The surface we are looking at, on the monooxygenase dmxR10, consists of a few helical stretches and a neighboring loop. It offers a binder aromatic and aliphatic side chains, some charged groups and exposed backbone. Our binder was a nanobody, numbered here sequentially along its chain rather than by an antibody scheme.

Here is the target: MPGPAETQAATLAKFIEGWKTFTPEAWTETWTDDCTQNFLPFTMGVPPRTKPEVLKLLPSLLGVLHNYKLEIYSVLHDASKGKAAIYATSFADTPFGDFKWTNEYAVFLTFSEDGTQVSKLEEMVDTAFYKEFFPKFQKYMIEKGAPANH

And here is the starting nanobody: EVQLLESGGGEVQPGGSLRLSCAASGFPFFFKNMSWYRQAPGKQREWVSTIYFVFLTEYAESVKGRFTISRDNAKNTLYLQMSSLRAEDTAVYYCATEVYQRRDGPLRNIRYWGQGTLVTVKP

The predicted pose of the binder on its target:
């Protein structure tokens, strides 16, 4: 049985504020201990990520995202099913010349039974953008890590 | 079908270097975390290193500073540069990945292994 609609709405608001803040701690603040981040589309084939894995991985990405900003375009909340959906875009400066971070999202949340936490996050991302961004990110990280005499 | 094919193994003197390769096909390589494992004769298979699609790398303590994992997404190839090799590094080296897919029911992680490439560090 999902928790009261008001409890879920409060959790949803905290999740969105955590996403706007976008530190590893803020992003995961509302997650249950067993919450997973699940990437969509399914054809990406990326395994679900646990909270410890996200806390480990996210700092590297955040190191190249400057002046991060999230814009929410729509939010839907189906309290009787314990679910919410968010459509959003995020923007950031990068150290990759004039290239900007401009990811776009459809995010589906499942609330915990008592509605106080998020137990599952399903995140549809812009895979065309990912295929452009991550090669630049990889090149940047290699070059930053390379000894000066190479 | 998912295929992983390791190469580059051989015999080397202590302190030497080798570069292993793993050619991958049958899955969207770009988005996968890729790992190396190794198995010495009579021992359990042990984790060596992982490279994430977001380019974070991790190493087993026993190989830190001596081994470097890397990937070439254009060639669908995973690498392990091994240096300062020791007798205890003698093992069959396997590349591995997990693919989140339907196979006989719900979506789940399925672990795939290559056939391995033998590295022998002479005494």
């Amino acid at each position: 049985m999902p928790g009261p609609a008001e409890t879920q709405a409060a959790t949803l608001a905290k999740f969105i504020e955590g996403w706007k803040t976008f530190t590893p701690e803020a992003w995961t603040e509302t997650w249950t201990d067993d919450c997973t981040q699940n990437f969509l589309p399914f054809t990406m084939g990326v395994p679900p990520r646990t909270k410890p894995e996200v806390l480990k991985l996210l700092p590297s990405l955040l190191g190249v995202l400057h002046n991060y900003k999230l814009e929410i375009y729509s939010v839907l909340h189906d309290a009787s099913k314990g679910k919410a959906a968010i459509y959003a875009t995020s923007f950031a400066d990068t150290p990759f010349g004039d290239f900007k971070w401009t990811n776009e999202y459809a995010v589906f949340l499942t609330f915990s039974e008592d509605g106080t936490q998020v137990s599952k996050l399903e995140e549809m991302v812009d895979t065309a953008f990912y295929k452009e961004f991550f090669p630049k990110f990889q090149k940047y990280m290699i070059e930053k890590g390379a000894p000066a005499n190479h | 079908e998912v295929q992983l094919l390791e190469s580059g193994g051989g015999e080397v003197q202590p302190g030497g270097s080798l570069r292993l390769s793993c050619a991958a096909s049958g899955f969207p390589f770009f988005f996968k975390n890729m790992s190396w494992y190794r198995q010495a004769p009579g021992k359990q298979r042990e984790w060596v290193s992982t490279i994430y699609f977001v380019f974070l790398t991790e190493y087993a303590e026993s190989v830190k500073g001596r081994f470097t994992i890397s990937r070439d997404n254009a060639k669908n190839t995973l690498y392990l540069q091994m240096s300062s090799l020791r007798a205890e590094d003698t093992a069959v080296y396997y590349c591995a990945t997990e693919v989140y897919q339907r196979r006989d029911g719900p979506l789940r992680n399925i672990r795939y292994w290559g056939q391995g490439t033998l590295v022998t560090v002479k005494p």

The structures and binding changes I will describe were all predicted, and none was measured. A script chose the swaps, and each variant was built on and compared with the best design so far, which I will call the baseline.

## Variant 1: V99T

For V99T, predicted affinity came out about level. The binder's V99, in CDR3, had only grazed the target's G45, and threonine is similar in size. The variant could not be placed reliably, however, so its contacts remained unknown. The baseline stayed.

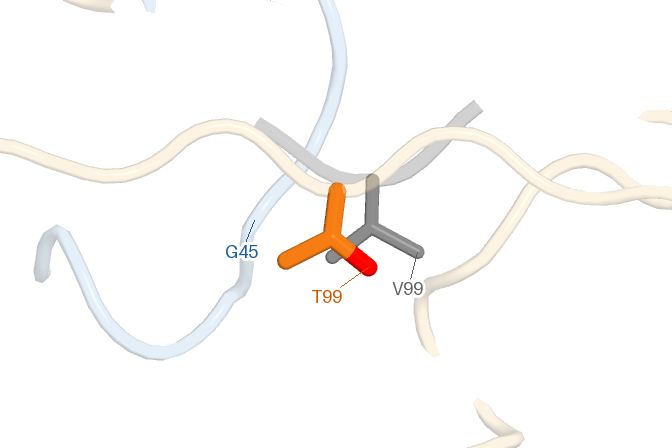
V99T is shown near the target's G45, with the old side chain gray, the new one orange and the target blue. Only one of the repeated predictions is pictured each time, with dashes for its possible hydrogen bonds; the description keeps to bonds found in a majority of the models.

## Variant 2: F30Y, F55T, E58D

The consequence of F30Y, F55T and E58D was weaker predicted binding. In CDR1, F30 had rested against the target's Y130, K131, F134 and P135. In CDR2, F55 had covered target residues F137 and Q138, while the binder's E58 formed a salt bridge with the target's K56. An added hydroxyl, a lost ring or a shorter acid could each have hurt, but no trustworthy structure emerged.

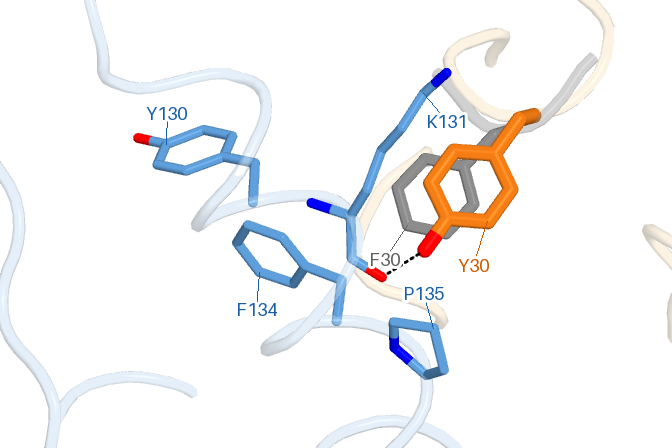
F30Y is shown with the target's Y130, K131, F134 and P135.

## Variant 3: N109L

N109L was compared with the baseline, and its predicted binding was judged equivalent. Both side chains at this CDR3 position touched the target's P47. The binder's E98 also reached P47, but its Y100 lost a backbone hydrogen bond to the target's G45 and its packing against P47 and P48. Gains and losses may have cancelled, and the swap was not kept.

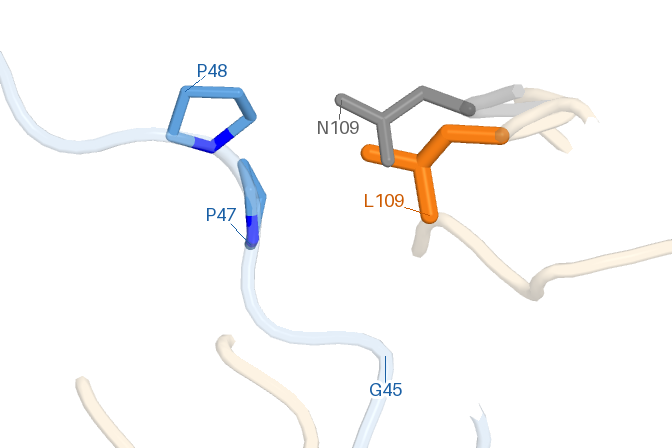
N109L is shown near the target's G45, P47 and P48, with the old binder laid onto the new pose.

## Variant 4: F30T, E58I, Y100P

Relative to the baseline, F30T, E58I and Y100P weakened the modelled association. Without a dependable structure, we can only reason from chemistry. Threonine removed the ring beside the target's Y130 and F134, isoleucine could not form a salt bridge with its K56, and proline constrained the CDR3 backbone where it had bonded to the target's G45. Any of these could have mattered.

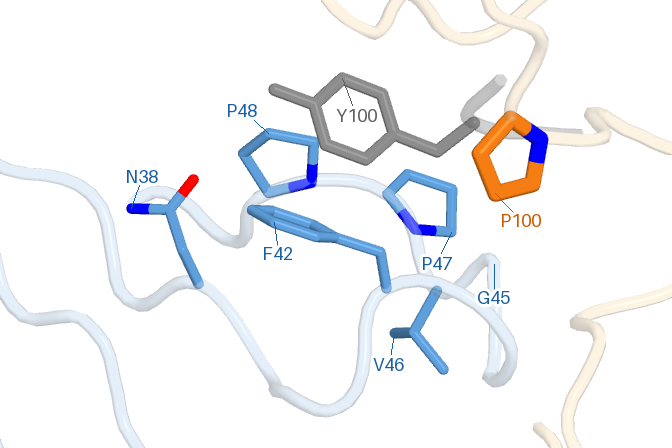
Y100P is laid onto the earlier pose, near the target's G45, V46, P47 and P48.

## Variant 5: F30M, L56W, N109D

Versus the baseline, the variant with F30M, L56W and N109D was predicted to bind worse. It lost an aromatic ring in CDR1, put a bulky indole where leucine had met the target's K56 and L57, and brought a charge beside the target's P47. Its placement was uncertain, and I cannot single out a cause.

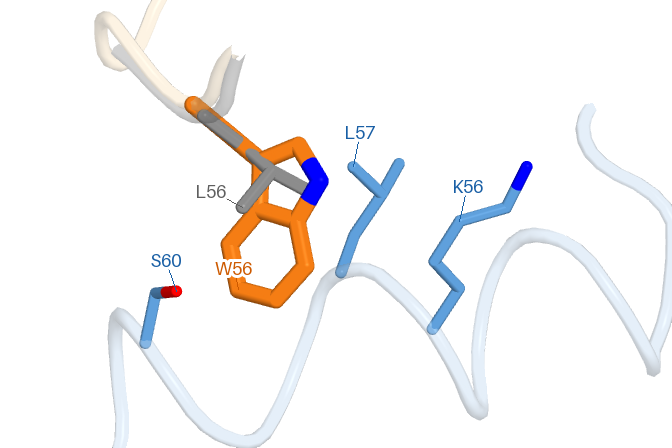
L56W is laid onto the earlier pose, beside the target's K56, L57 and S60.

## Variant 6: F55W

With F55W, predicted affinity was essentially flat. The larger CDR2 ring kept the contacts with the target's F137 and Q138 and extended along that helix to M141 and I142. Notice that touching more residues brought no evident benefit. Phenylalanine stayed.

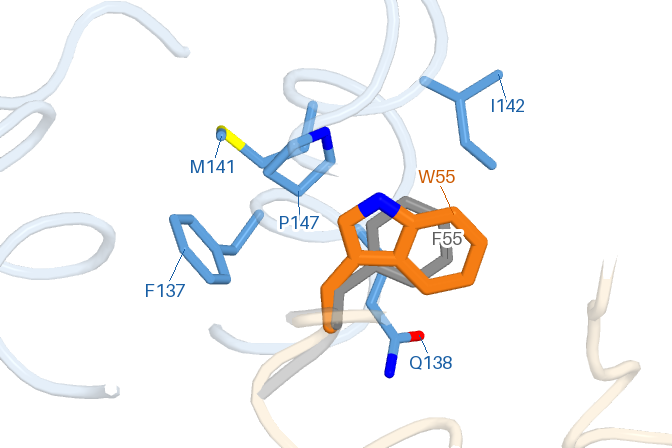
F55W is shown with the target's F137, Q138, M141 and I142.

## Variant 7: Y100A

Y100A resulted in stronger predicted binding and became the new baseline. Alanine gave up the packing against the target's P47 and P48 but kept the hydrogen bond to G45, which needed only backbone atoms.

Elsewhere, the binder's P28, F31 and K32 gained contacts with the target's M44, F134 and V46, respectively, while some other packing around its Y130, K131 and F134 was lost. Perhaps removing the rigid ring let CDR1 settle more favorably.

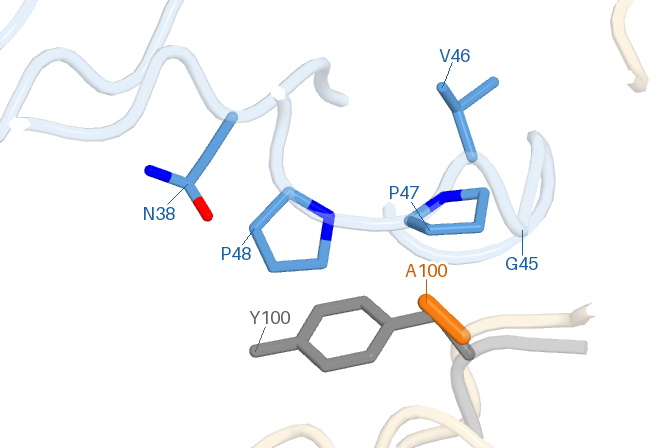
Y100A is shown with the target's G45, V46, P47 and P48.

## Variant 8: F31R, T57R, N109D

When F31R, T57R and N109D were assessed together, predicted binding was judged far worse. The binder's F31 had sat among the target's M44, V46, Y130 and F134, a largely hydrophobic patch where burying arginine would plausibly be costly. But the binder also gained charges at position 57, which had no steady contact, and at 109. No reliable structure was available to test that explanation.

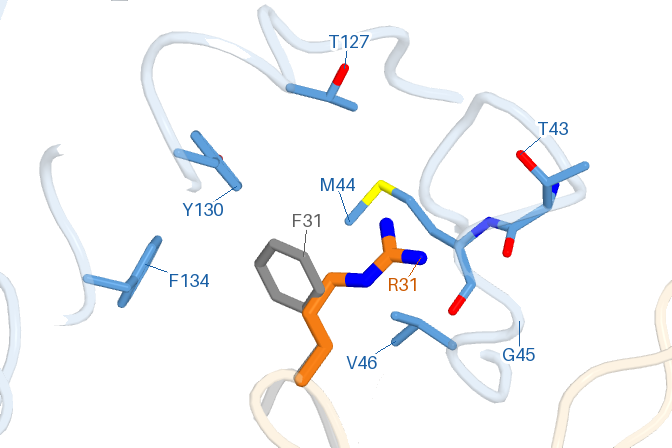
F31R is laid onto the earlier pose, among the target's M44, V46, Y130 and F134.

## Variant 9: R102F

Relative to the baseline, R102F weakened the predicted association. In CDR3, R102 had leaned on the target's F42, and phenylalanine reached both F42 and T43. That sounds attractive, but other contacts rearranged: the binder's F31 left the target's F134, for example, and the binder's K32 left the target's V46. Those changes may have outweighed the local gain.

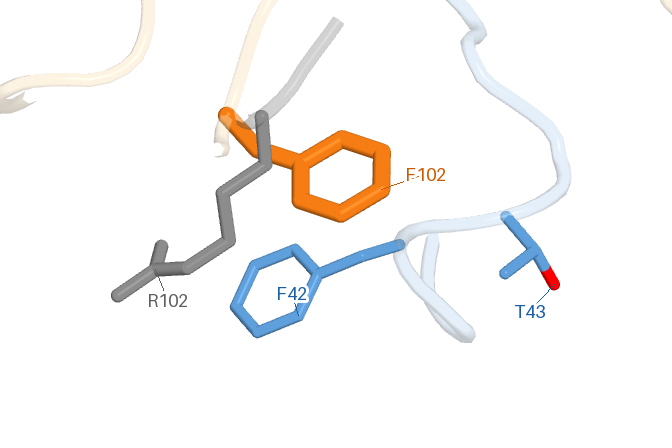
R102F is shown with the target's F42 and T43.

## Variant 10: E98Y

E98Y was expected to bind worse than the baseline. This CDR3 glutamate had only skimmed the target's G45 and P47, whereas tyrosine packed against P47. The nanobody shifted, however. Despite some new contacts, its P28 lost the target's M44, and its F31 lost the target's V46 and F134. Accommodating the ring seemed to disturb CDR1.

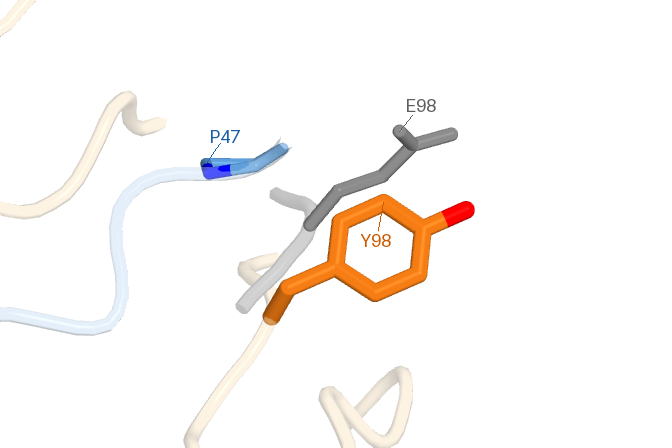
E98Y is shown beside the target's P47.

## Variant 11: R102M

For R102M, predicted affinity went down. Methionine still touched the target's F42, but as with phenylalanine, the binder's F31 and K32 lost the target's F134 and V46, respectively. Both hydrophobic replacements fared worse, suggesting that arginine's charge or polarity helped, although its contacts did not show how.

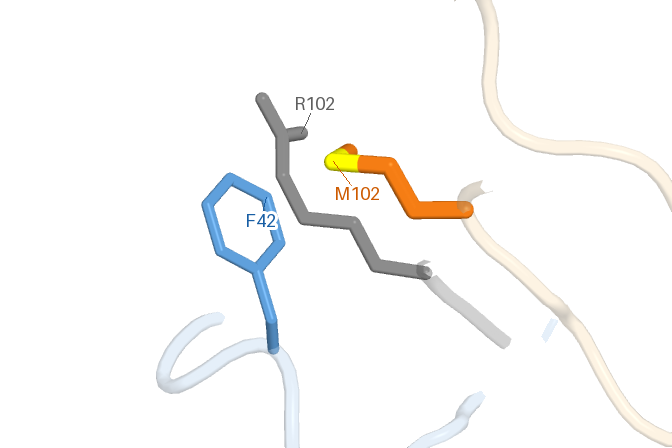
R102M is shown beside the target's F42.

## Variant 12: F53Q, L56I, A100M

Together, F53Q, L56I and A100M led to much weaker predicted binding. In CDR2, F53 had lain against the target's R49 and F134, and an aromatic ring suits both kinds of neighbor. Its loss was a plausible cause, but the swaps also altered branching beside the target's K56 and L57 and added bulk near its G45. The new arrangement could not be modelled with confidence.

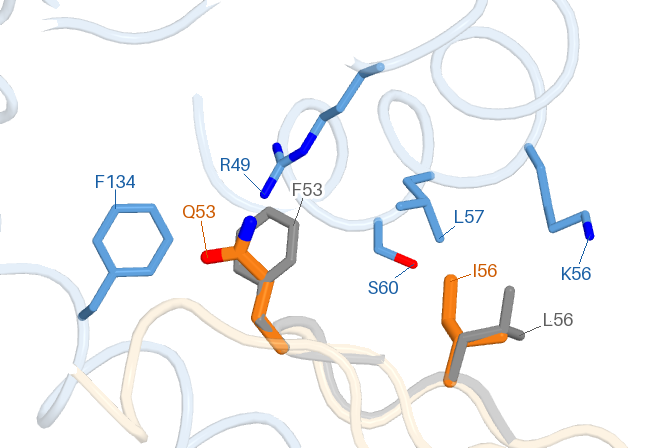
F53Q and L56I are laid onto the earlier pose, near the target's R49, K56, L57 and F134.

## Variant 13: K32H

K32H was weighed against the baseline, and its predicted binding was judged far better, so it was carried forward. In CDR1, lysine had hydrogen bonded to the backbone of the target's M44 and touched G45, V46 and P47. Histidine bonded to the backbone of both M44 and G45, and packed against G45 and V46.

Lysine had also bonded to G45 in some earlier models, so that bond alone was an unlikely explanation. A compact, less flexible and mostly neutral side chain may simply have fitted this stretch at lower cost.

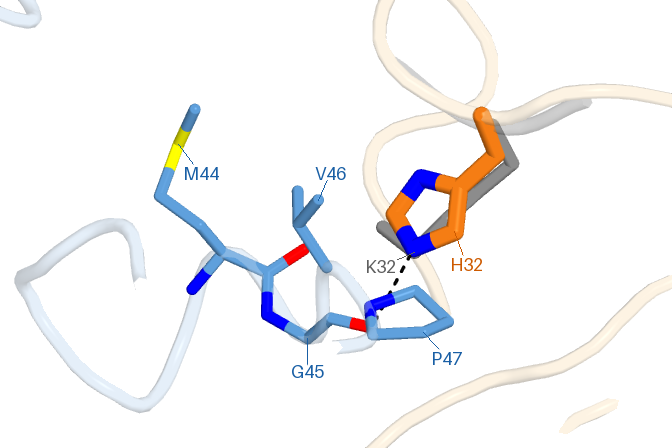
K32H is shown with the target's M44, G45, V46 and P47.

## Variant 14: V54T

Relative to that baseline, V54T weakened the computed association. In CDR2, valine had nestled against the target's L57, S60 and F137. Threonine kept L57 and S60 but lost F137. Since the shapes are so alike, the likely cost was exchanging a methyl for a hydroxyl in mostly nonpolar surroundings.

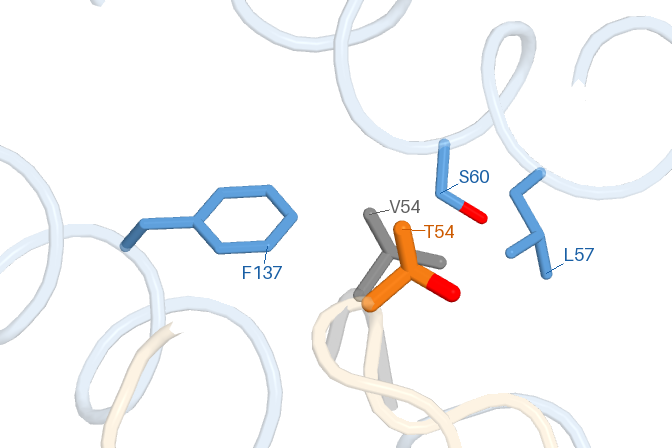
V54T is shown with the target's L57, S60 and F137.

## Variant 15: F31L, N33D, A100R

Versus the baseline, the variant with F31L, N33D and A100R was predicted to bind better, and all three swaps were kept. Leucine still covered the target's M44, V46, Y130 and F134, though contact with F39 and a backbone hydrogen bond to R49 disappeared. At CDR1 position 33, a hydrogen bond to the target's E53 gave way to a salt bridge with its R49.

The binder's R100 preserved the backbone bond to the target's G45 and reached P47 and P48, so a large residue could be accommodated there. Each change made chemical sense, but none was tested alone.

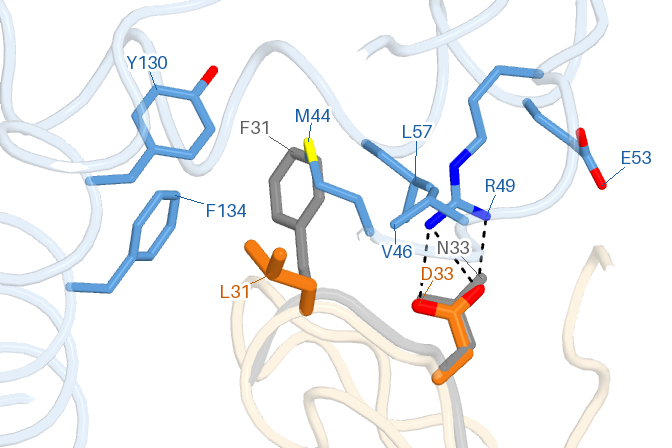
F31L and N33D are shown with the target's M44, V46, R49, E53, Y130 and F134.

## What this surface asked of a binder

That variant was the best overall, and was predicted to bind far better than the start, from which it differed by F31L, K32H, N33D and Y100R. Its interface was modelled with confidence.

Here is its sequence: EVQLLESGGGEVQPGGSLRLSCAASGFPFFLHDMSWYRQAPGKQREWVSTIYFVFLTEYAESVKGRFTISRDNAKNTLYLQMSSLRAEDTAVYYCATEVRQRRDGPLRNIRYWGQGTLVTVKP

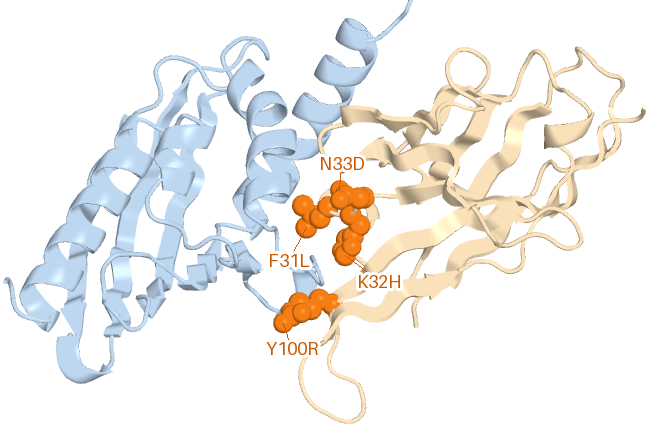
The whole final complex is shown with the target pale blue, the binder pale orange and the side chains that differ from the start as orange spheres.

So what should you take away? In CDR1, the predictions favored histidine at 32 against the backbone of the target's M44 and G45, the clearest gain from a single swap. The preferred design also had phenylalanine at 30, a hydrophobic residue at 31 and an acid at 33 facing the target's R49, although those positions changed only in combinations.

In CDR2, the predictions favored nonpolar valine at 54 and accepted either phenylalanine or tryptophan at 55. The binder's Y52, F53, L56 and E58 completed that surface, with E58 pairing with the target's K56. In CDR3, the favored designs retained arginine at 102 and the backbone bond from position 100 to the target's G45.

The predictions argued against threonine at binder position 54, tyrosine at 98 and hydrophobic replacements at 102. More tentatively, they argued against a charge at 31 or losing the ring at 53. And they gave no reason to add bulk just to touch more of the target: when you enlarge a side chain here, check what happens to the rest of the interface.